The target is gamma-glutamylcyclotransferase from Larsenimonas.

Target sequence: MPRLFVYAHLLRTAPLHHLLDGARLLGHHRTTTSFTLLETTCGVCLSPEGTTPIDGEVYSLTYSHLNALDEALINTHPLHRAELVTPYGEAWYYALDPVPMDAVALPHGDWLAWRARQRR

Starting minibinder sequence: NSKTEERIAKAIEQFFKWMNWMIWNMLMEFLASGDDSEEAREEFREEIRRRAERLLKLLEKAIREVRKQ

Predicted complex (target, then binder):
Amino acid sequence: MPRLFVYAHLLRTAPLHHLLDGARLLGHHRTTTSFTLLETTCGVCLSPEGTTPIDGEVYSLTYSHLNALDEALINTHPLHRAELVTPYGEAWYYALDPVPMDAVALPHGDWLAWRARQRR
Amino acid sequence: NSKTEERIAKAIEQFFKWMNWMIWNMLMEFLASGDDSEEAREEFREEIRRRAERLLKLLEKAIREVRKQ
Repeated sequence: MPRLFVYAHLLRTAPLHHLLDGARLLGHHRTTTSFTLLETTCGVCLSPEGTTPIDGEVYSLTYSHLNALDEALINTHPLHRAELVTPYGEAWYYALDPVPMDAVALPHGDWLAWRARQRR
Repeated sequence: NSKTEERIAKAIEQFFKWMNWMIWNMLMEFLASGDDSEEAREEFREEIRRRAERLLKLLEKAIREVRKQ
């Protein structure tokens, strides 16, 4: 069963979480400090180049479900899949490709906290 | 030349992919809020306009970079 690490728009309480209906939550995961969340005009994305830990969730899903996510998230959107290591094993994640040139590094990896401050 | 036209077409394609992702996220966030007031709708429209303007500037910059090659 493939695994998916989510850290922003797909998190529980986030608007796109419904795309994970039927997937099994394995648990929370905070990455090593090798990453950065990037704030961009079109959304927040994970970069594998950085100095912060990223807070997220790891899910187990079928290949059929992963293919459905790719159809929803990649074809007409600027996303690609890459892998990172979790205590549950290697997991996929979605990130912007290319990243908009106006991207700004967040000093932390907690998208829900960032989102709460933006909403006021 | 044909390479320049291909690069311009890709820049336009990339612009629309960023626009699609941005609008999708903003629409889903707006719908999830449950706030259908006139004030909420006006704020949504204004924010879409602001972000669309920023993405358009990125497209213009990308086209200028293509012309340098």

All structures and binding changes described here are computed predictions, not experimental observations.

## Mutant 1: M28P and K61Y

In the binder, Met28 on helix 1 rests against target Leu16, and Lys61 on helix 2 against target Met101. Together, M28P and K61Y are expected to leave the complex about as stable as before. Pro28 shifts to target Pro15 while Tyr61 keeps the lysine's partner, suggesting that neither original side chain is essential.

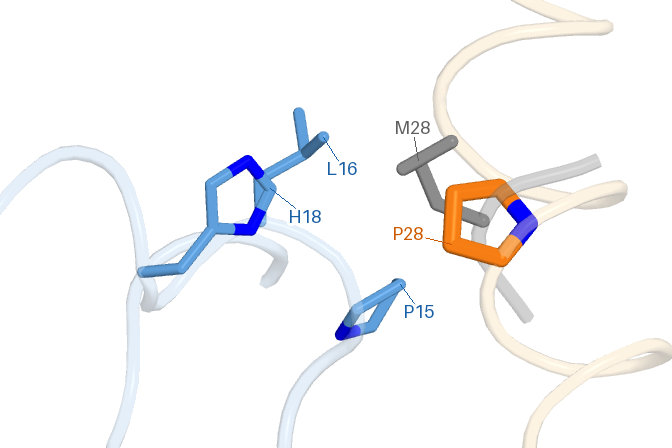
M28P beside target Pro15, Leu16 and His18, with the old side chain in gray, the new one in orange and target residues in blue. Throughout, dashed lines are the polar contacts of just the one model drawn; the discussion ignores those that don't recur across predictions.

## Mutant 2: W18F and E29Y

Binder Trp18 sits among target Cys42, Pro78, Pro98 and Pro100, hydrogen bonding to the Pro98 backbone. Binder Glu29 touches target Pro15 and forms salt bridges with Arg115 and Arg119. Predicted affinity after W18F and E29Y is essentially unchanged.

Phe18 keeps the packing without the hydrogen bond, and Tyr29 trades the salt bridges for a hydrogen bond to target His9. Binder Trp21 also gains a bond to the target's Cys42 backbone, so gains may offset losses.

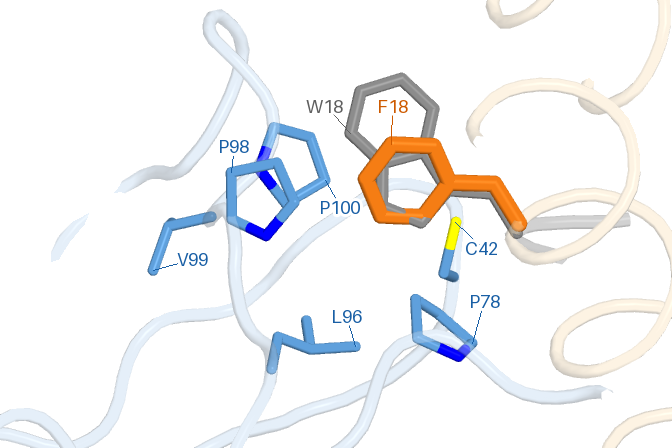
W18F among target Cys42, Pro78, Pro98 and Pro100.

## Mutant 3: K17M and M22S

Binder Lys17 lies along target His77 and Pro78, and binder Met22 covers target Cys42. With K17M and M22S, modelled engagement fades sharply. Met17 retains the lysine's partners and adds target Thr76, while Ser22 still meets Cys42 and bonds to the target's Thr41 backbone. Binder Arg54, however, loses its hydrogen bond to Thr41. Losing nonpolar bulk at position 22 is a plausible cause, though neither mutation is tested alone.

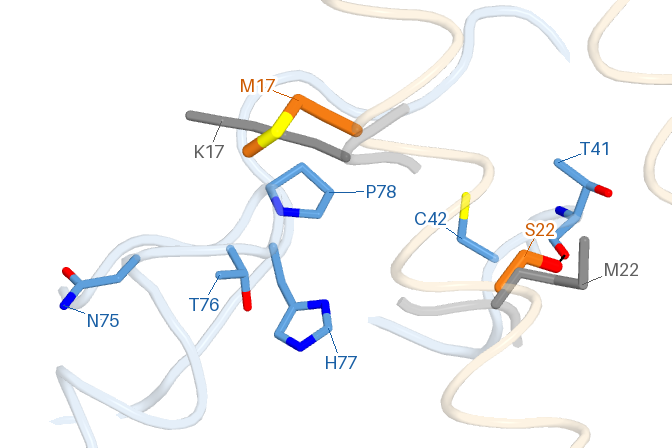
K17M and M22S with target Thr41, Cys42, Thr76, His77 and Pro78.

## Mutant 4: N25H and L55Y

Binder Asn25 touches target His9, and Leu55 on helix 2 touches target Thr41. The binder bearing N25H and L55Y is predicted to hold less tightly than the parent sequence. Both new rings hydrogen bond to the target's Cys42 backbone, with His25 also reaching target Leu16 and Tyr55 target Pro100. These added contacts do not explain the loss; perhaps leucine simply fits position 55 better.

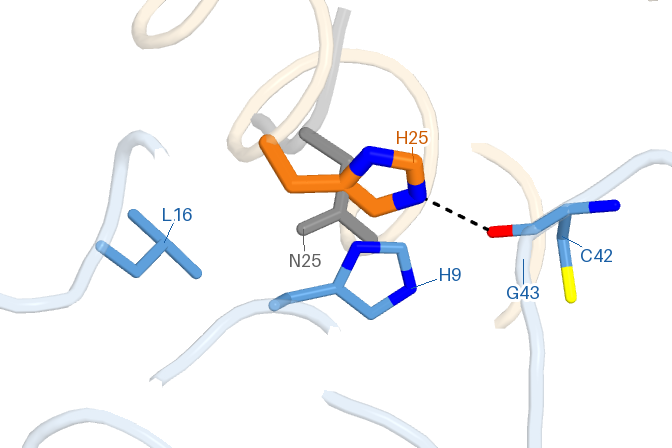
N25H near target His9, Leu16, Cys42 and Gly43.

## Mutant 5: K17P and L58F

K17P replaces the lysine lying on target His77 and Pro78, and L58F replaces a helix 2 leucine touching target Pro100. The resulting interface is computed to bind far worse. Pro17 keeps only Pro78, and Phe58 meets target Asp102 instead. Proline lacks the amide hydrogen a helix needs, so it may distort helix 1 in the middle of the binding surface, a likely more sensitive spot than position 28.

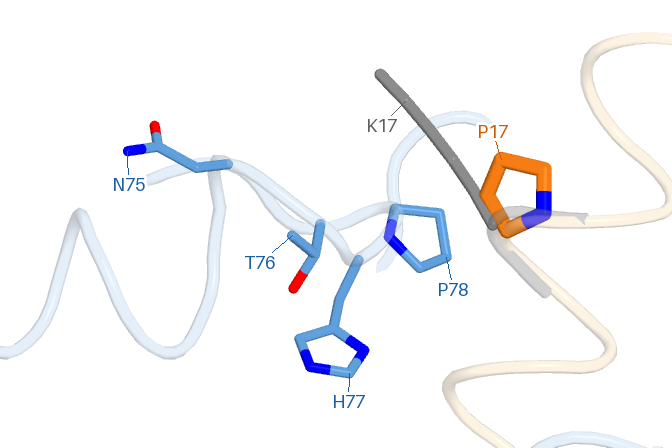
K17P beside target Asn75, Thr76, His77 and Pro78.

## Mutant 6: M28L and L55F

Binder Met28 contacts target Leu16, and binder Leu55 contacts target Thr41. M28L with L55F is expected to weaken the complex greatly. Leu28 spans target Pro15 and Leu16, and Phe55 stays on Thr41, but binder Arg54 gives up its Thr41 hydrogen bond and pairs with target Glu39. Since position 28 accepted even proline, suspicion falls on a bulky ring at 55.

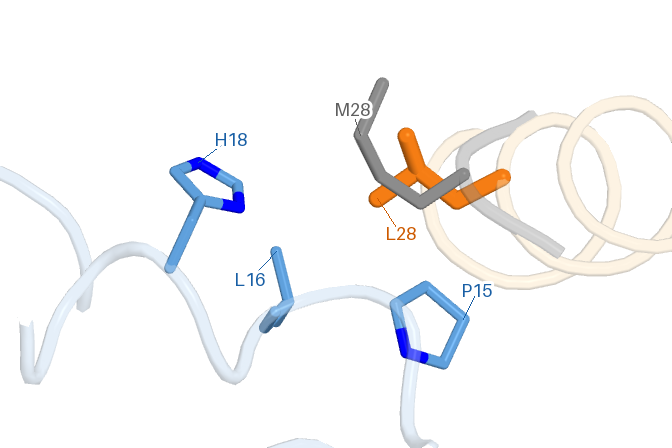
M28L beside target Pro15, Leu16 and His18.

## Mutant 7: W18Y and W24F

Binder Trp18 occupies the patch formed by target Cys42, Pro78, Pro98 and Pro100, while binder Trp24 leans on target Leu16. Predicted affinity improves after W18Y and W24F, and this mutant becomes the parent sequence.

Tyr18 preserves both the packing and the hydrogen bond to the target's Pro98 backbone. Phe24 keeps Leu16 and adds target His77, and binder Leu58 picks up target Asp102. The smaller rings may seat more comfortably while keeping the useful chemistry, but the credit cannot be divided between them.

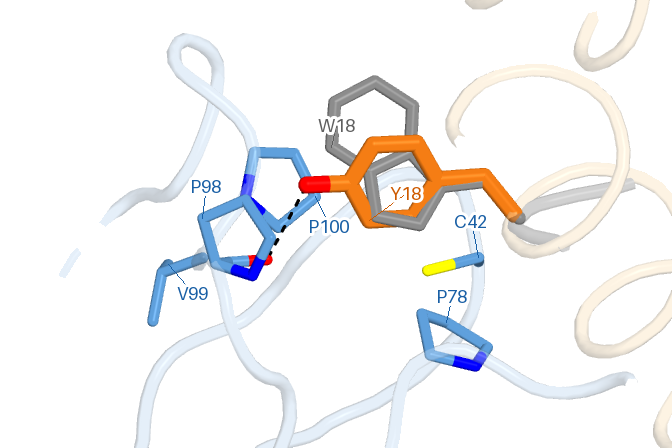
W18Y among target Cys42, Pro78, Pro98 and Pro100.

## Mutant 8: Y18L and R51H

Binder Tyr18 fills the proline-rich patch, and Arg51 on helix 2 hydrogen bonds to the target's Thr41 backbone. With Y18L and R51H, engagement is predicted to fade. Leu18 reaches only target Cys42 and Pro78, and His51 touches Thr41 without bonding to it. The shorter leucine probably cannot span the patch to target Pro98 and Pro100.

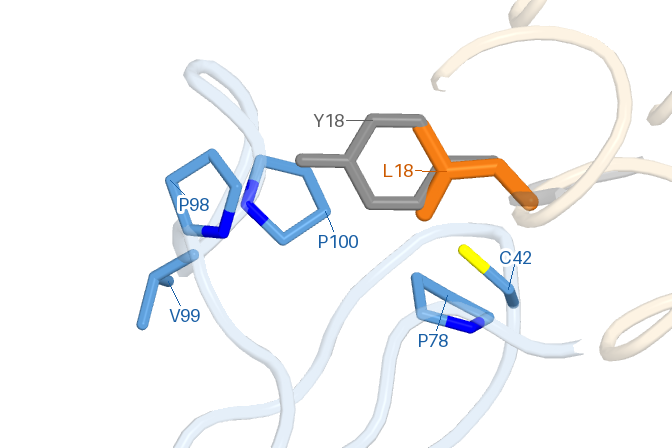
Y18L with target Cys42, Pro78, Pro98 and Pro100.

## Mutant 9: Y18F and M22Q

Binder Tyr18 bonds to the target's Pro98 backbone and, like binder Met22, touches target Cys42. The binder bearing Y18F and M22Q is predicted to engage far less tightly than the parent sequence. It has no reliable modelled placement, so its contacts cannot be read. Phenylalanine at 18 was tolerated in mutant 2, which points tentatively to the polar glutamine at 22.

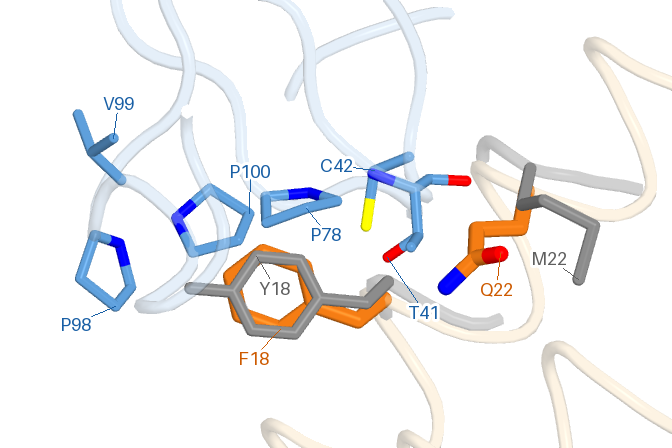
Y18F and M22Q with target Thr41, Cys42, Pro78, Pro98 and Pro100.

## Mutant 10: S33F and K61I

Binder Ser33 only grazes target Arg119, and binder Lys61 rests on target Met101. With S33F and K61I, the computed interface binds much as before. Phe33 settles against target Pro15 and Arg119 as binder Ala32 loses Pro15, and Ile61 keeps the lysine's partner. This looks like an even exchange at the rim.

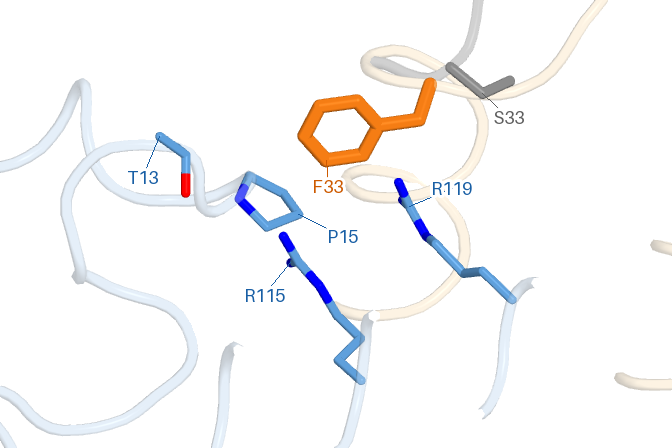
S33F near target Thr13, Pro15, Arg115 and Arg119.

## Mutant 11: M22Q and E29R

Binder Met22 covers target Cys42, while binder Glu29 touches target Pro15 and pairs with Arg115. M22Q with E29R is expected to weaken the complex severely. No trustworthy bound arrangement emerges. An arginine facing the target's arginines could be repelled, but glutamine at 22 is the feature shared with mutant 9.

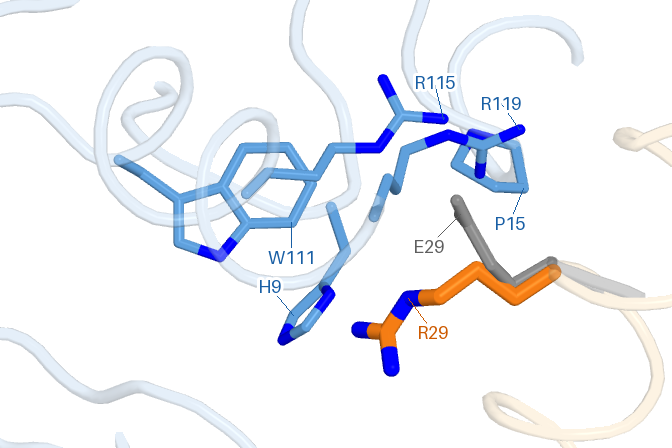
E29R, laid onto the parent sequence's pose, near target His9, Pro15, Arg115 and Arg119.

## Mutant 12: M28Y and L55N

M28Y replaces the methionine on target Leu16, and L55N the leucine on target Thr41. Predicted affinity is greatly reduced. Tyr28 moves to target Pro15, and Asn55 hydrogen bonds to Thr41. Meanwhile binder Trp21, Phe24 and Asn25 lose target Leu73, His77 and His9 respectively, suggesting that one or both mutations unseat the center of helix 1.

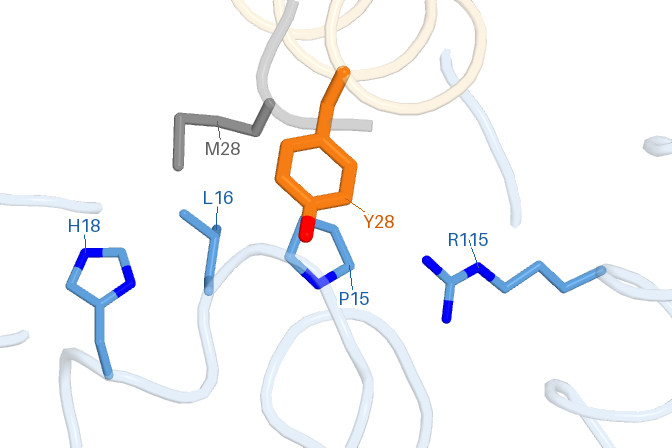
M28Y near target Pro15, Leu16, His18 and Arg115.

## Mutant 13: N20L and E29W

Binder Asn20 hydrogen bonds to the backbone and side chain of target Thr76, and binder Glu29 pairs with target Arg115. Carrying N20L and E29W, the binder is modelled to hold less tightly than the parent sequence.

Leu20 hardly reaches the target, while Trp29 bonds to target His9 and lies against Ala14, Pro15 and Arg115. Binder Trp21 also loses target Leu16. An aromatic at 29 was tolerated in mutant 2, so the missing Thr76 bonds are the likelier cost.

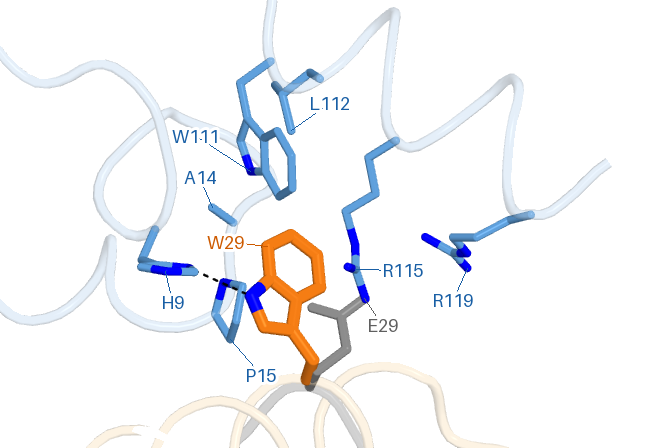
E29W among target His9, Ala14, Pro15 and Arg115.

## Mutant 14: Y18M and L55V

Binder Tyr18 spans the target's proline-rich patch, and binder Leu55 sits on target Thr41. With Y18M and L55V, the interface is predicted to bind worse. Met18 loses both packing and hydrogen bonding with target Pro98. Val55 scarcely reaches Thr41, and binder Arg51 loses its bond to that residue's backbone. Either mutation could account for the decline.

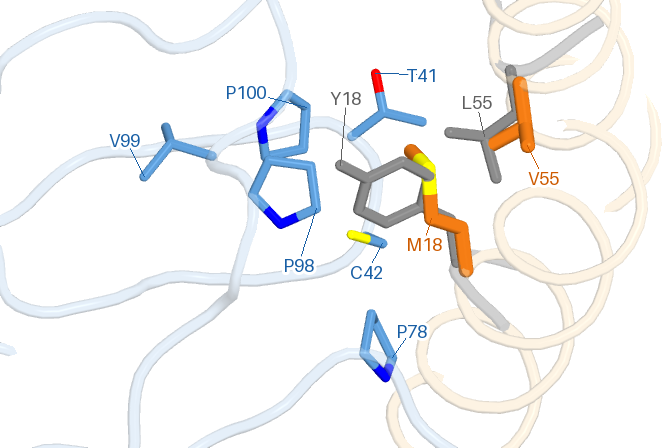
Y18M and L55V with target Thr41, Cys42, Pro78, Pro98 and Pro100.

## Mutant 15: N25L and R51K

Binder Asn25 touches target His9, and binder Arg51 bonds to the target's Thr41 backbone. With N25L and R51K, predicted engagement strengthens, and both mutations join the parent sequence.

Leu25 contacts target Leu16 as well as His9, and binder Trp21 gains a hydrogen bond to the target's Cys42 backbone. Lys51 touches Thr41 without the old bond. Leucine favors helices and is easier to bury than asparagine, which may help, although the lysine could also contribute.

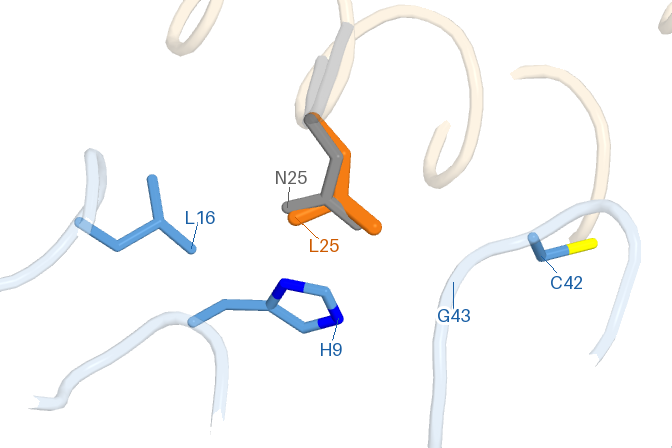
N25L near target His9, Leu16, Cys42 and Gly43.

## Mutant 16: F16V and E65M

Neither Phe16 on the binder's helix 1 nor Glu65 on helix 2 makes lasting contact with the target. F16V and E65M are expected to leave the complex essentially unchanged. The new residues also stay off the target, which probably explains the indifference.

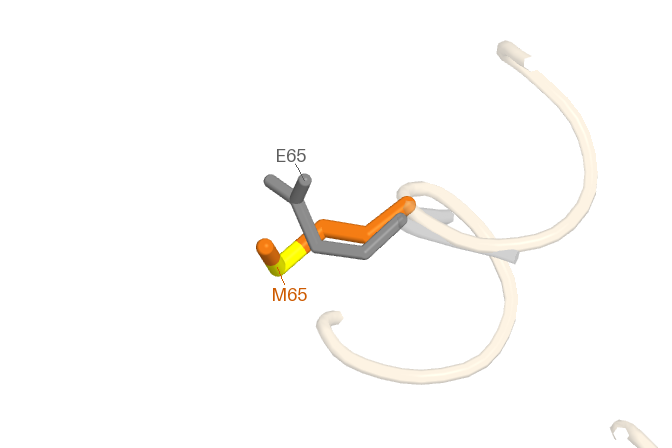
E65M, with no target residue near enough to draw.

## Mutant 17: K17R and A62K

Binder Lys17 lies on target His77 and Pro78, while Ala62 on helix 2 has no regular target partner. Computed affinity after K17R and A62K is about the same. Arg17 hydrogen bonds to the backbone of target Asn75 and His77, and Lys62 just brushes target Met101. The new bonds may do little more than replace bonds to water.

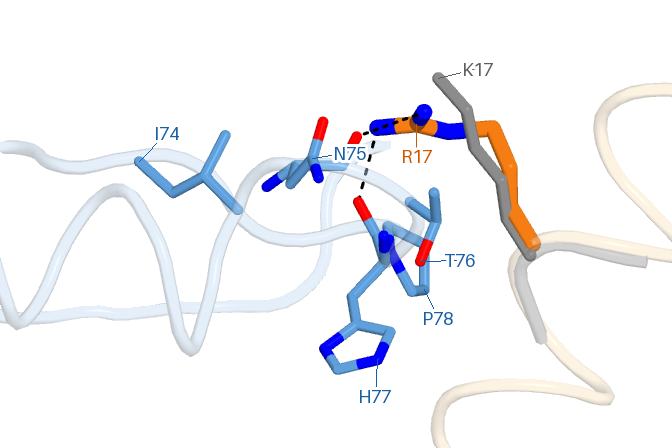
K17R beside target Asn75, Thr76, His77 and Pro78.

## Mutant 18: K17R and L58Q

K17R again replaces the lysine on target His77 and Pro78, and L58Q replaces the leucine touching target Asp102. Modelled engagement remains roughly steady. Arg17 bonds to the backbone of target Ile74, Asn75 and His77, again with no evident benefit. Gln58 hydrogen bonds to Asp102 as binder Arg54 loses its salt bridge there, possibly an even trade.

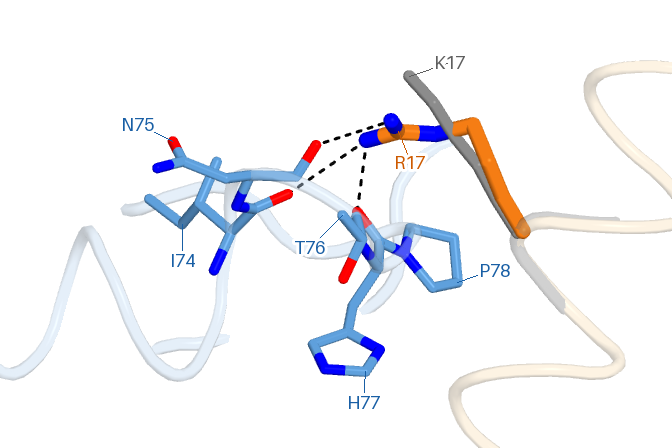
K17R along the target stretch from Ile74 to Pro78.

## Mutant 19: K17Y and L25H

Binder Lys17 contacts target His77 and Pro78, and binder Leu25 contacts target His9 and Leu16. The binder bearing K17Y and L25H is predicted to engage about as tightly as the parent sequence, which is retained.

Tyr17 adds target Thr76. His25 loses Leu16 but bonds to the target's Cys42 backbone in place of binder Trp21. Position 25 therefore seems not to require leucine, and Tyr55 becomes the likelier problem in mutant 4.

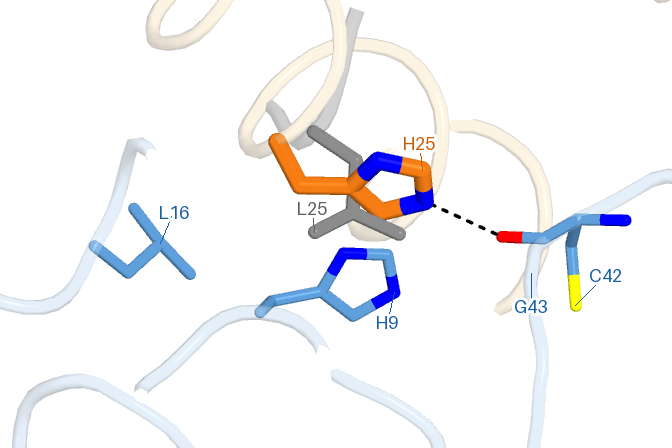
L25H near target His9, Leu16, Cys42 and Gly43.

## What the predictions favor

The best design overall is mutant 15, which carries W18Y, W24F, N25L and R51K and is predicted to bind better than the starting sequence, with a confidently modelled interface.

Final sequence: NSKTEERIAKAIEQFFKYMNWMIFLMLMEFLASGDDSEEAREEFREEIRRKAERLLKLLEKAIREVRKQ

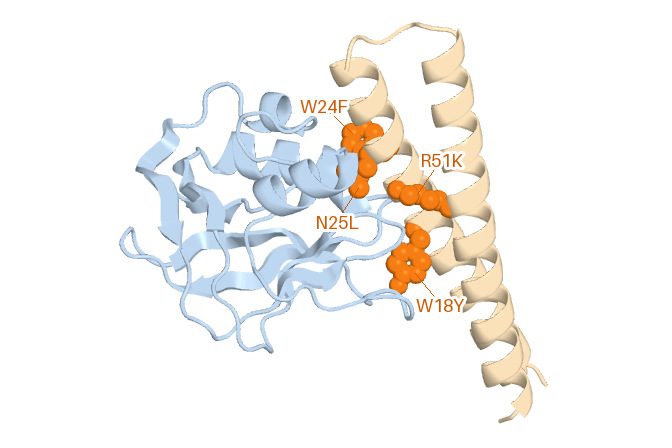
The whole final complex, with the target in pale blue, the binder in pale orange and the side chains changed by W18Y, W24F, N25L and R51K as orange spheres.

The predictions favor a largely nonpolar face on helix 1. At its center, binder Trp21, never mutated here, lies among target Leu16, Cys42, Leu73, His77, Pro78 and Leu79. Position 18 does best with an aromatic ring across the target's proline-rich patch, and tyrosine also bonds to the Pro98 backbone. Methionine is favored at 22, over target Cys42. Binder Phe24 and Leu25 extend this face over target Leu16, although each arrived with a second mutation, so their individual value is inferred.

Around that core, the predictions favor binder Asn20 for its hydrogen bonds to target Thr76, and binder Leu55 against target Thr41. Every mutant that replaced Leu55 fared worse, whether the substitute was larger, smaller or polar. Binder Glu29 suits target Arg115, though tyrosine is tolerated there. Position 17 accepts lysine, arginine or tyrosine, and the changes tried at 16, 33, 61, 62 and 65 make little difference.

The changes to avoid, as far as paired mutations can show, are polar residues at 22, nonaromatic residues at 18, proline at 17, leucine at 20 and departures from leucine at 55. Added contacts or hydrogen bonds alone are a poor guide to predicted affinity against this target, and preserving the central packing appears to matter more.